# A nanobody at the surface of a VbhA domain

The target is a bacterial antitoxin VbhA domain-containing protein: MGIKNDIEKFASDHKIALRDYQKSNLRNIEREYDGGKIDKDGVVNKVAFELKKEGRLLSSGEMRELKGKLH

The starting binder is a nanobody, numbered sequentially along its chain: QVQLVESGGGLVQAGGSLRLSCAASGRTVSSYTVGWFRQAPGKEREFVAAILSGSGSTYYADSVKGRFTISRDNAKNTVYLQMNSLKPEDTAVYYCAAKEKSSGYGRAERYSYWGQGTQVTVSS

Computed backbone of the complex, before any changes:
Amino acid sequence: MGIKNDIEKFASDHKIALRDYQKSNLRNIEREYDGGKIDKDGVVNKVAFELKKEGRLLSSGEMRELKGKLH
Amino acid sequence: QVQLVESGGGLVQAGGSLRLSCAASGRTVSSYTVGWFRQAPGKEREFVAAILSGSGSTYYADSVKGRFTISRDNAKNTVYLQMNSLKPEDTAVYYCAAKEKSSGYGRAERYSYWGQGTQVTVSS
Repeated sequence: MGIKNDIEKFASDHKIALRDYQKSNLRNIEREYDGGKIDKDGVVNKVAFELKKEGRLLSSGEMRELKGKLH
Repeated sequence: QVQLVESGGGLVQAGGSLRLSCAASGRTVSSYTVGWFRQAPGKEREFVAAILSGSGSTYYADSVKGRFTISRDNAKNTVYLQMNSLKPEDTAVYYCAAKEKSSGYGRAERYSYWGQGTQVTVSS
């Protein structure tokens, strides 16, 4: 399983609906992570920015939770 | 478990070419994602190229795109790195590595099996 699936499960667990453009951006984030361009902190920051576009601000606790779910 | 042995390194002038080989034994190489990594003195090990298990899709670090080509020869159970238009900055020890899953293909810490390395030196 890839980190895109981990992020989507996190979103589902927190009742966050992802728009199609956000799902496409998660594929890009996954490629950057898999290719070694960003670490897990980079993933969390990019996901947080992505969710902010639609008004969802992750708490510090939620950001730590997301990081812990990335494989 | 798979064992990997690199060969083909050497000294070459800038602009030249080399082909590195990563010979696998113990297991069929196409069952693994195989990556090439390199490390220059005083620098961190960096991703160069990968060929994914199953699909055979290839990926390259930006610094080598258009100059290096990774390929797989299943009959010889060997992965190659063709390096063209070599630059002094390509000087490093080159390692091949293998992992079972295709995710994390550019992340050295995700690779379980490593060769001993082969030195590539590009003179100006």

The site includes the target's helical residues Arg31, Tyr33, Asp34, Gly35 and Lys40, and its loop residues Gly36 to Asp39 and His71. The binder's CDR3 loop hydrogen-bonds to target Asp34 through the backbone of Gly104, Tyr105 and Gly106, while its Arg107 lies against target Tyr33 and Gly36. In the framework, binder Asp62 forms a salt bridge with target Lys37.

However plausible they look, all structures and binding effects here are computed, not measured. Each variant is compared with the parent sequence, the best design so far, which changes only where stated.

## CDR3 against target Tyr33 and Asp34

Does p.Gly104Asn damage the interface?

Prediction: Yes, binding likely suffers. Gly104 offers a backbone hydrogen bond to target Asp34, but with asparagine the model finds no reliable docking. This side chain may fit the loop poorly.

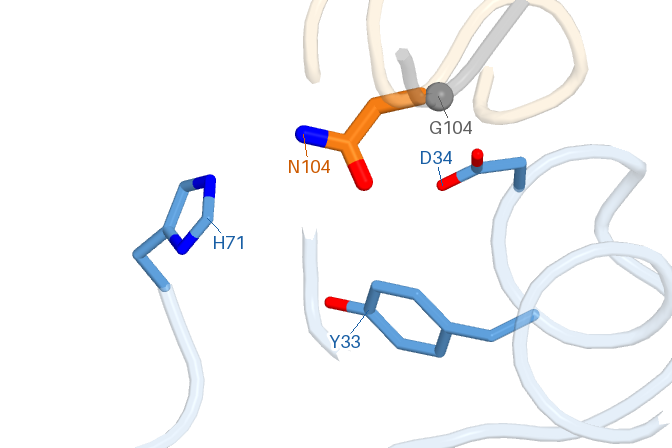
Close-up of p.Gly104Asn near target Tyr33, Asp34 and His71, with old side chains gray, new ones orange and target residues blue. Throughout, dashed lines are the polar contacts of just the one model drawn; the discussion ignores those that don't recur across predictions.

Does p.Gly104Ser + p.Arg107His make this a better binder?

Prediction: Yes, it does. Ser104 keeps the backbone bond to target Asp34. His107 retains arginine's packing on target Tyr33 and Gly36 and its bond to the Tyr33 backbone, but drops the one to Ile38. These contacts do not explain the gain. The double mutant becomes the parent sequence.

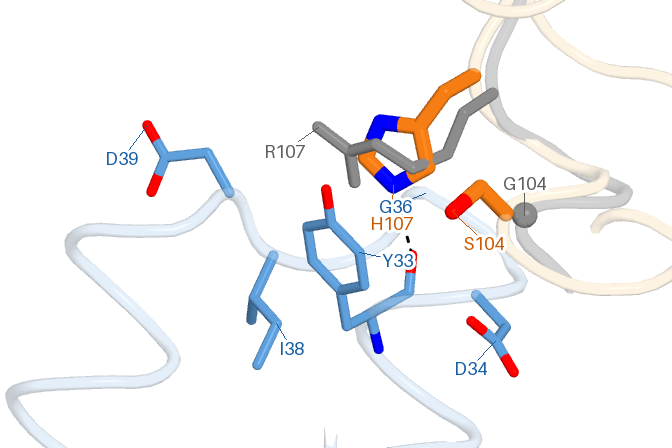
The p.Gly104Ser + p.Arg107His pair with target Tyr33, Asp34, Gly36 and Ile38.

Quick question: does p.Ser104Tyr + p.Tyr105Trp improve binding?

Prediction: No, it binds far worse. In the parent, both positions bond to target Asp34, and Tyr105 rests on Asp34 and Gly35. The variant has no dependable pose, perhaps because two adjacent large rings crowd the loop.

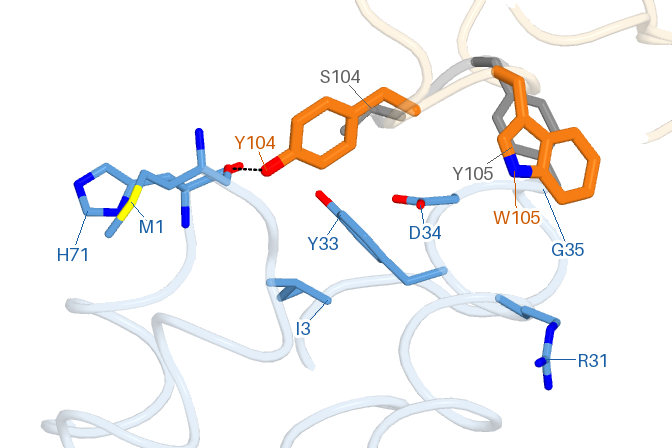
The p.Ser104Tyr + p.Tyr105Trp pair near target Arg31, Tyr33, Asp34 and Gly35.

Would p.His107Arg tighten or loosen the grip?

Prediction: Loosen it. Arginine regains the hydrogen bond to the backbone of target Ile38 and keeps the Tyr33 and Gly36 contacts. The extra bond evidently does not guarantee a gain: alongside Ser104 and Tyr105, the model prefers histidine.

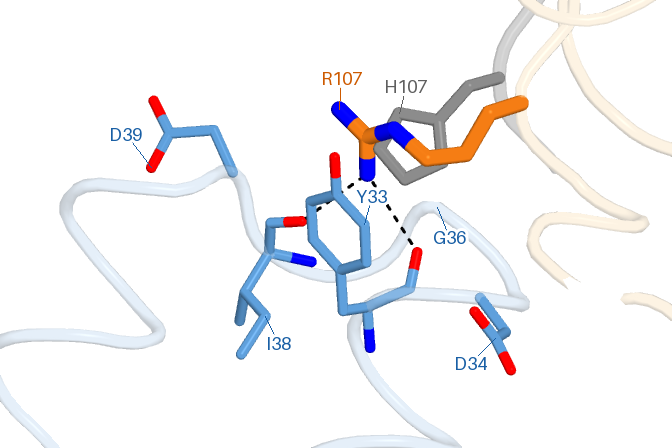
Mutation p.His107Arg beside target Tyr33, Gly36 and Ile38.

## Binder position 105 and its neighbors

Which better describes p.Ser103Tyr + p.Tyr105Thr: stronger than the parent, or weaker?

Prediction: A much weaker binder. Ser103 only grazes target Met1 and Asp34, whereas Tyr105 covers Asp34 and Gly35. No convincing complex emerges. Threonine may be too small to replace the ring, though the added bulk at 103 could also matter.

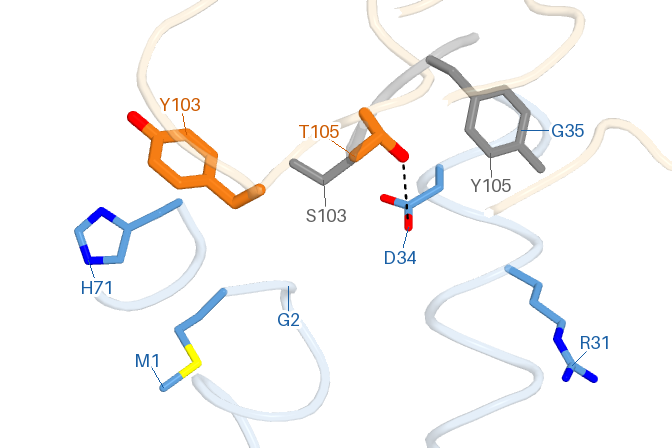
The p.Ser103Tyr + p.Tyr105Thr pair near target Met1, Asp34 and Gly35.

Which direction does binding move with p.Tyr105Trp?

Prediction: Nowhere; it stays about flat. Tryptophan preserves the backbone bond to target Asp34 and the packing on Asp34 and Gly35. Binder His107 gains contact with Asp34, but binder Arg110 approaches the like-charged target Lys40, possibly offsetting that. Since tryptophan alone is tolerated, the earlier loss with two rings probably involves Tyr104.

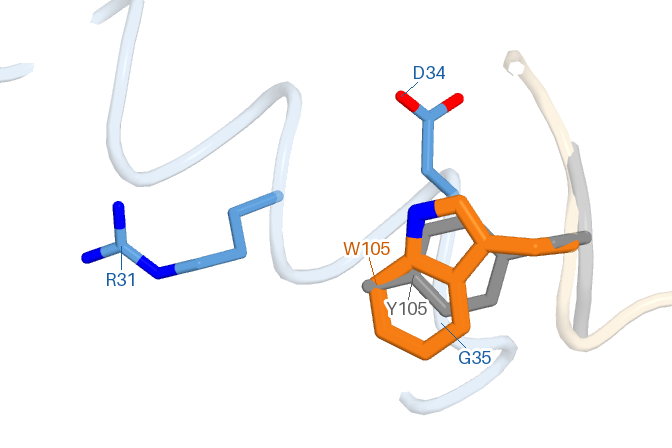
Mutation p.Tyr105Trp beside target Arg31, Asp34 and Gly35.

Does p.Ser103Ala harm the interface?

Prediction: No, binding likely holds. Alanine still brushes target Asp34 and gives up only a faint touch on Met1, so the serine hydroxyl seems dispensable.

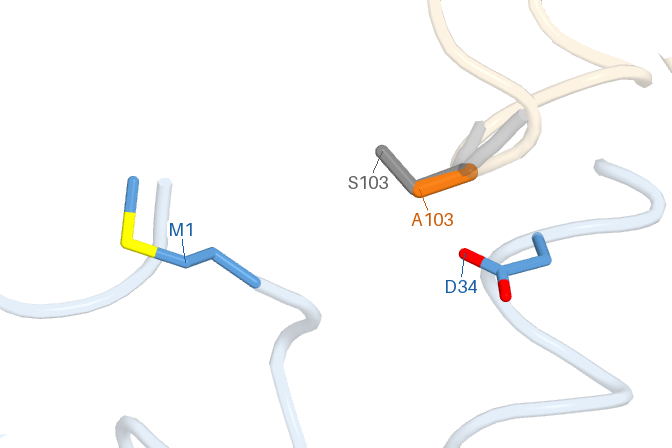
Mutation p.Ser103Ala near target Met1 and Asp34.

Does p.Lys101Arg + p.His107Arg make a better binder?

Prediction: No, a worse one. Neither residue at 101 stays in contact with the target, and Arg107 again adds the bond to target Ile38. The result echoes p.His107Arg alone, with no sign of rescue from 101.

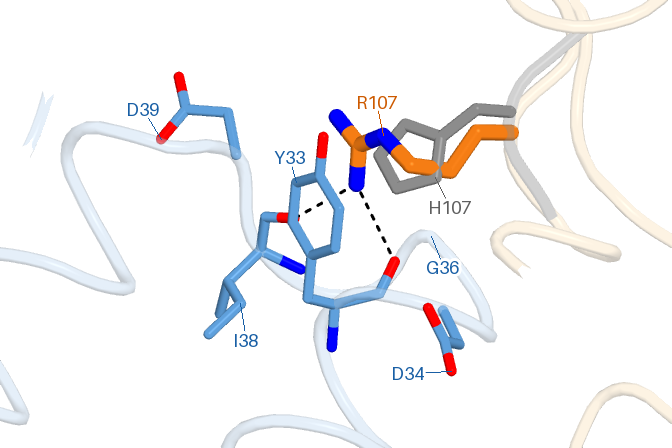
Mutation p.His107Arg with target Tyr33, Gly36, Ile38 and Asp39.

Does p.Tyr105Lys + p.His107Ser help the binder hold the target?

Prediction: No, it binds much worse. Both rings that lie along target residues 33 to 36 are gone, and the docking becomes uncertain. Flexible lysine and small serine probably cannot supply the same packing surface.

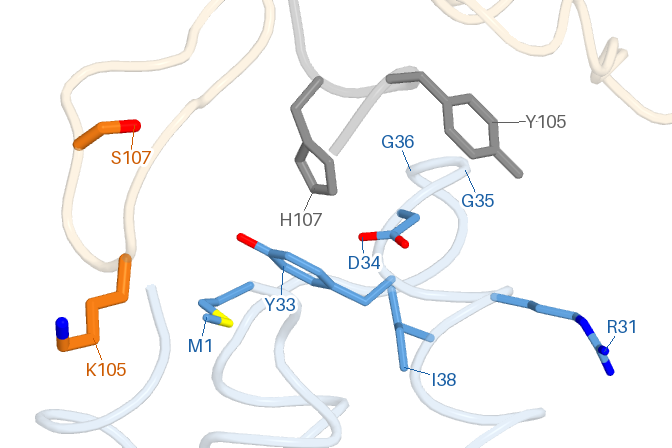
The p.Tyr105Lys + p.His107Ser variant, overlaid on the parent's pose, near target Tyr33 to Gly36.

Would p.Ser104Gly + p.Tyr105Ser tighten or loosen the hold?

Prediction: Loosen it. The model can no longer place the binder with confidence. Glycine at 104 bonds to target Asp34 in the starting design, so losing the ring over Asp34 and Gly35 is a likely suspect, although neither mutation is isolated here.

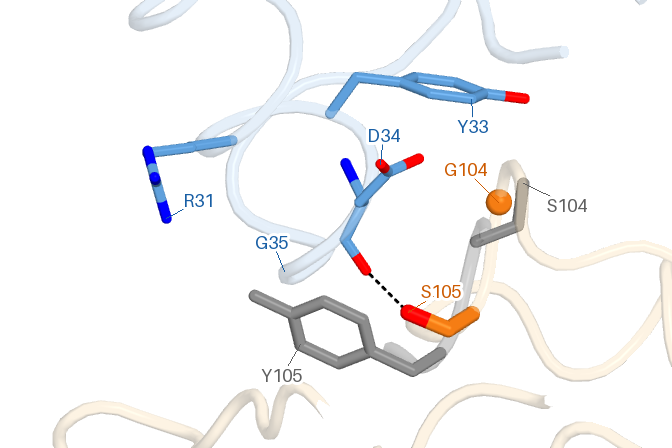
The p.Ser104Gly + p.Tyr105Ser pair near target Tyr33, Asp34 and Gly35.

Is p.Tyr105Trp + p.His107Arg stronger than the parent, or weaker?

Prediction: A stronger binder. Trp105 now packs against target Arg31 as well as Asp34 and Gly35, and Arg107 bonds to the backbone of target Ile38. An unfavorable approach between binder Lys65 and target Lys37 also disappears.

Separately, these mutations are predicted to be neutral and harmful, so the benefit appears to need both. Perhaps together they seat the loop so that the broad indole ring reaches Arg31. This variant becomes the parent sequence.

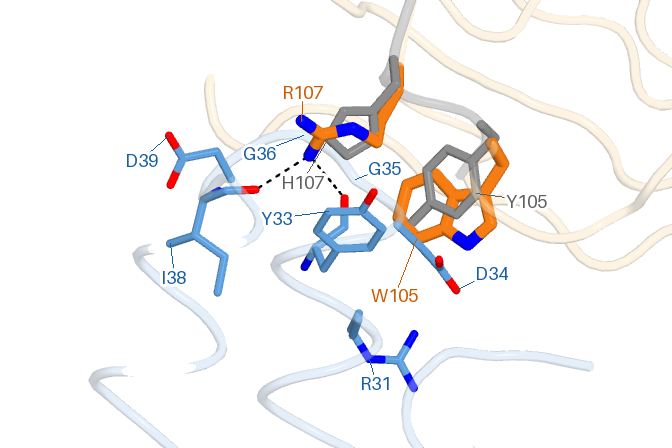
The p.Tyr105Trp + p.His107Arg pair with target Arg31, Tyr33, Asp34, Gly35 and Ile38.

## Binder position 104 beside target Tyr33

Which way does binding move with p.Ser53Gly + p.Ser104Tyr?

Prediction: Downward. Position 53, in CDR2, has no lasting target contact either way. Tyr104 keeps the bond to target Asp34, packs on Tyr33 and bonds to the His71 backbone, but binder Arg110 loses its hydrogen bond to Tyr33. The ring may displace a useful neighbor, though an indirect effect of Gly53 remains possible.

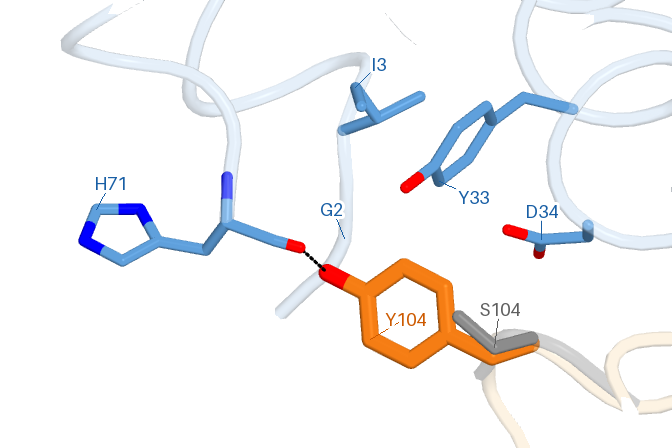
Mutation p.Ser104Tyr beside target Tyr33, Asp34 and His71.

Does p.Ser104Thr damage the interface?

Prediction: No, it likely benefits binding. Threonine keeps the backbone bond to target Asp34 and adds packing on Tyr33. Its extra methyl group seems enough to reach that ring while leaving room for binder Arg110. Thr104 joins the parent sequence.

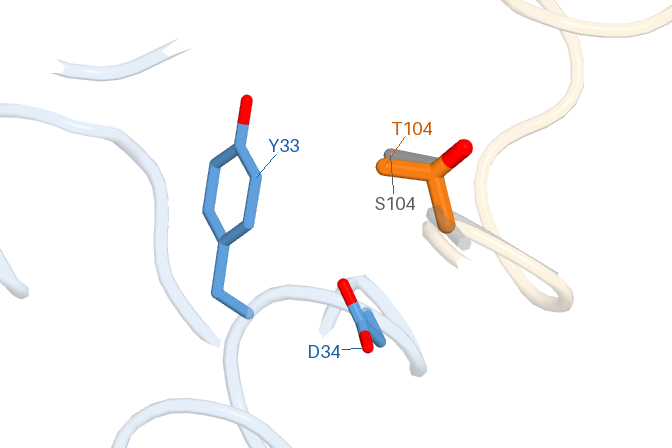
Mutation p.Ser104Thr beside target Tyr33 and Asp34.

## CDR2 and binder positions 107 and 110

Does p.Arg107His + p.Arg110Ile make this a better binder?

Prediction: No, a far worse one. In the current parent, Arg107 adds a salt bridge with target Asp39 to its other contacts, while Arg110 hydrogen-bonds to target Tyr33 and the His71 backbone. The variant finds no reliable pose. Histidine is shorter and mostly uncharged, and isoleucine's side chain cannot hydrogen-bond, so both may contribute.

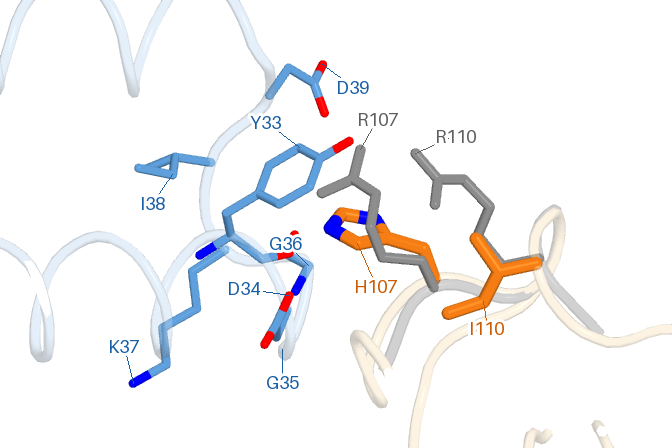
The p.Arg107His + p.Arg110Ile variant, overlaid on the parent's pose, near target Tyr33, Ile38 and Asp39.

Quick question: does p.Tyr59Phe + p.Arg107Glu improve binding?

Prediction: No, binding drops sharply. Binder Tyr59 only skims target Arg31, and phenylalanine removes just its hydroxyl. Glutamate, however, would bring negative charge toward target Asp39 and the backbone carbonyls nearby. That is the likelier reason no credible complex forms, though the pair is untested separately.

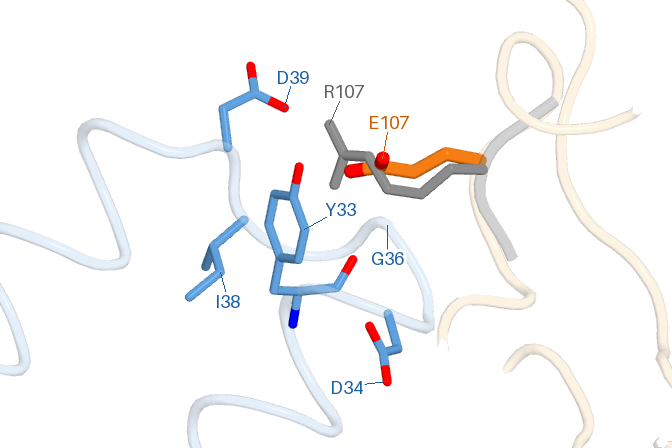
Mutation p.Arg107Glu, overlaid on the parent's pose, near target Tyr33, Ile38 and Asp39.

Would p.Thr104Gly + p.Arg110Lys tighten or loosen the grip?

Prediction: Loosen it greatly. Gly104 keeps the bond to target Asp34 but no longer packs on Tyr33. Lys110 merely brushes target Tyr33 and His71, with neither of arginine's hydrogen bonds. Both mutations thus take contacts away from the same target tyrosine.

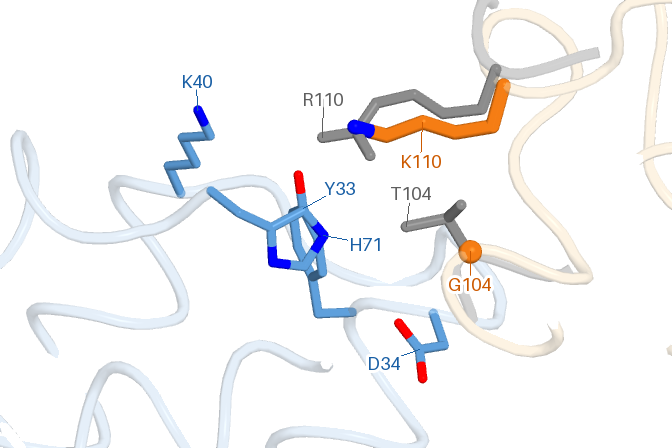
The p.Thr104Gly + p.Arg110Lys pair with target Tyr33, Asp34, Lys40 and His71.

Is p.Tyr59Lys stronger than the parent, or weaker?

Prediction: A much weaker binder. Tyrosine's light touch on target Arg31 vanishes, which seems too little to explain the drop. Lysine might repel Arg31, or the ring might support the binder's own loops. This also leaves more room for a role of position 59 in the p.Tyr59Phe pair.

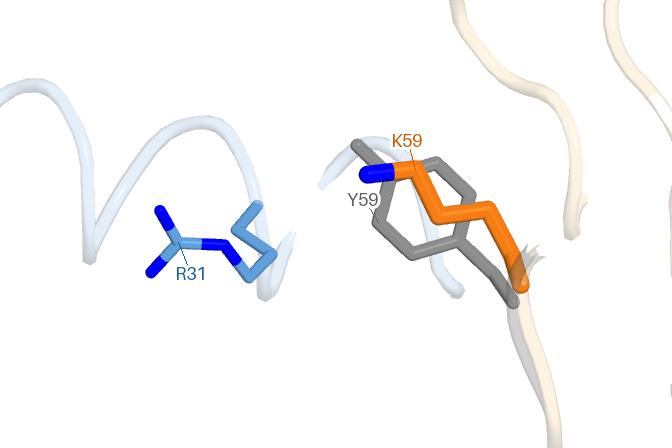
Mutation p.Tyr59Lys near target Arg31.

Which direction does binding move with p.Arg107His + p.Arg110Lys?

Prediction: Steeply downward. His107 bonds to the backbone of target Tyr33 and packs on Tyr33, Asp34 and Gly36, but lacks the Ile38 bond and Asp39 salt bridge. Lys110 makes no steady contact, and binder Thr104 slips off Tyr33. Histidine's earlier advantage does not show in this changed loop.

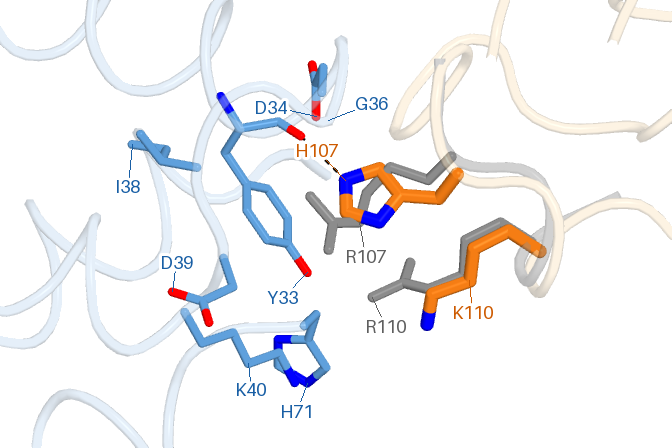
The p.Arg107His + p.Arg110Lys pair with target Tyr33, Ile38, Asp39 and His71.

Does p.Tyr59Arg + p.Arg107Lys hurt the interface?

Prediction: Yes, binding likely suffers badly. The pose becomes unreliable. Lys107 keeps the charge but lacks arginine's flat group of hydrogen-bond donors, while Arg59 again puts positive charge near target Arg31. Either could be responsible.

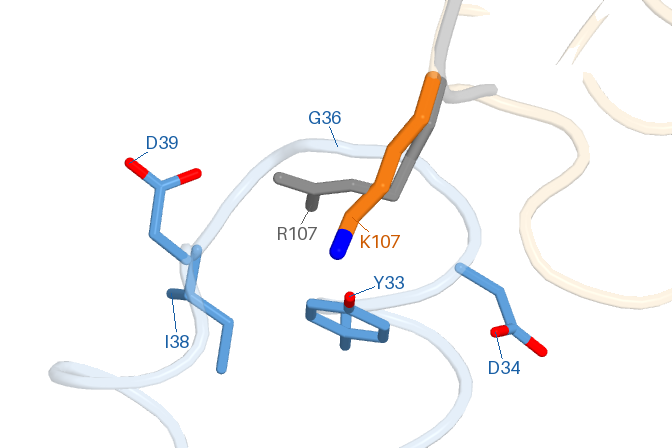
Mutation p.Arg107Lys, overlaid on the parent's pose, near target Tyr33, Ile38 and Asp39.

## What this target wants

The best design overall is p.Gly104Thr + p.Tyr105Trp relative to the start: QVQLVESGGGLVQAGGSLRLSCAASGRTVSSYTVGWFRQAPGKEREFVAAILSGSGSTYYADSVKGRFTISRDNAKNTVYLQMNSLKPEDTAVYYCAAKEKSSTWGRAERYSYWGQGTQVTVSS

It is predicted to bind far better than the starting nanobody, with moderate confidence in the modelled interface.

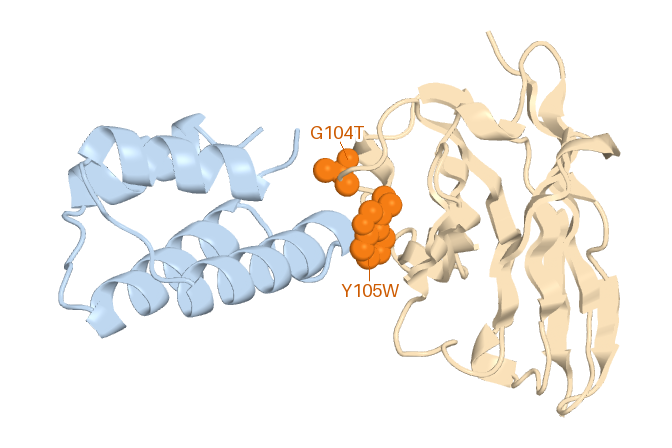
The final complex, with the target pale blue, the binder pale orange and side chains that differ from the start as orange spheres.

The predictions favor a CDR3 whose backbone at 104 to 106 bonds to target Asp34, with binder Asp62 pairing with target Lys37. At 104 they favor compact threonine against target Tyr33, and at 105 an aromatic ring over target Asp34 and Gly35, ideally tryptophan reaching Arg31.

With that tryptophan, they favor arginine at 107, spanning target Tyr33, Gly36, Ile38 and Asp39. Arginine at 110 bonds to target Tyr33 and His71 and appears worth keeping despite nearby Lys40. Tyr59 is best retained, while 103 tolerates alanine.

They disfavor asparagine at 104 and lysine at 59. On the evidence of paired mutations, they also disfavor tyrosine at 104, small or charged residues at 105, glutamate at 107 and lysine in place of either arginine. Positions 105 and 107 are best judged together, since the preferred residue at one depends on the other.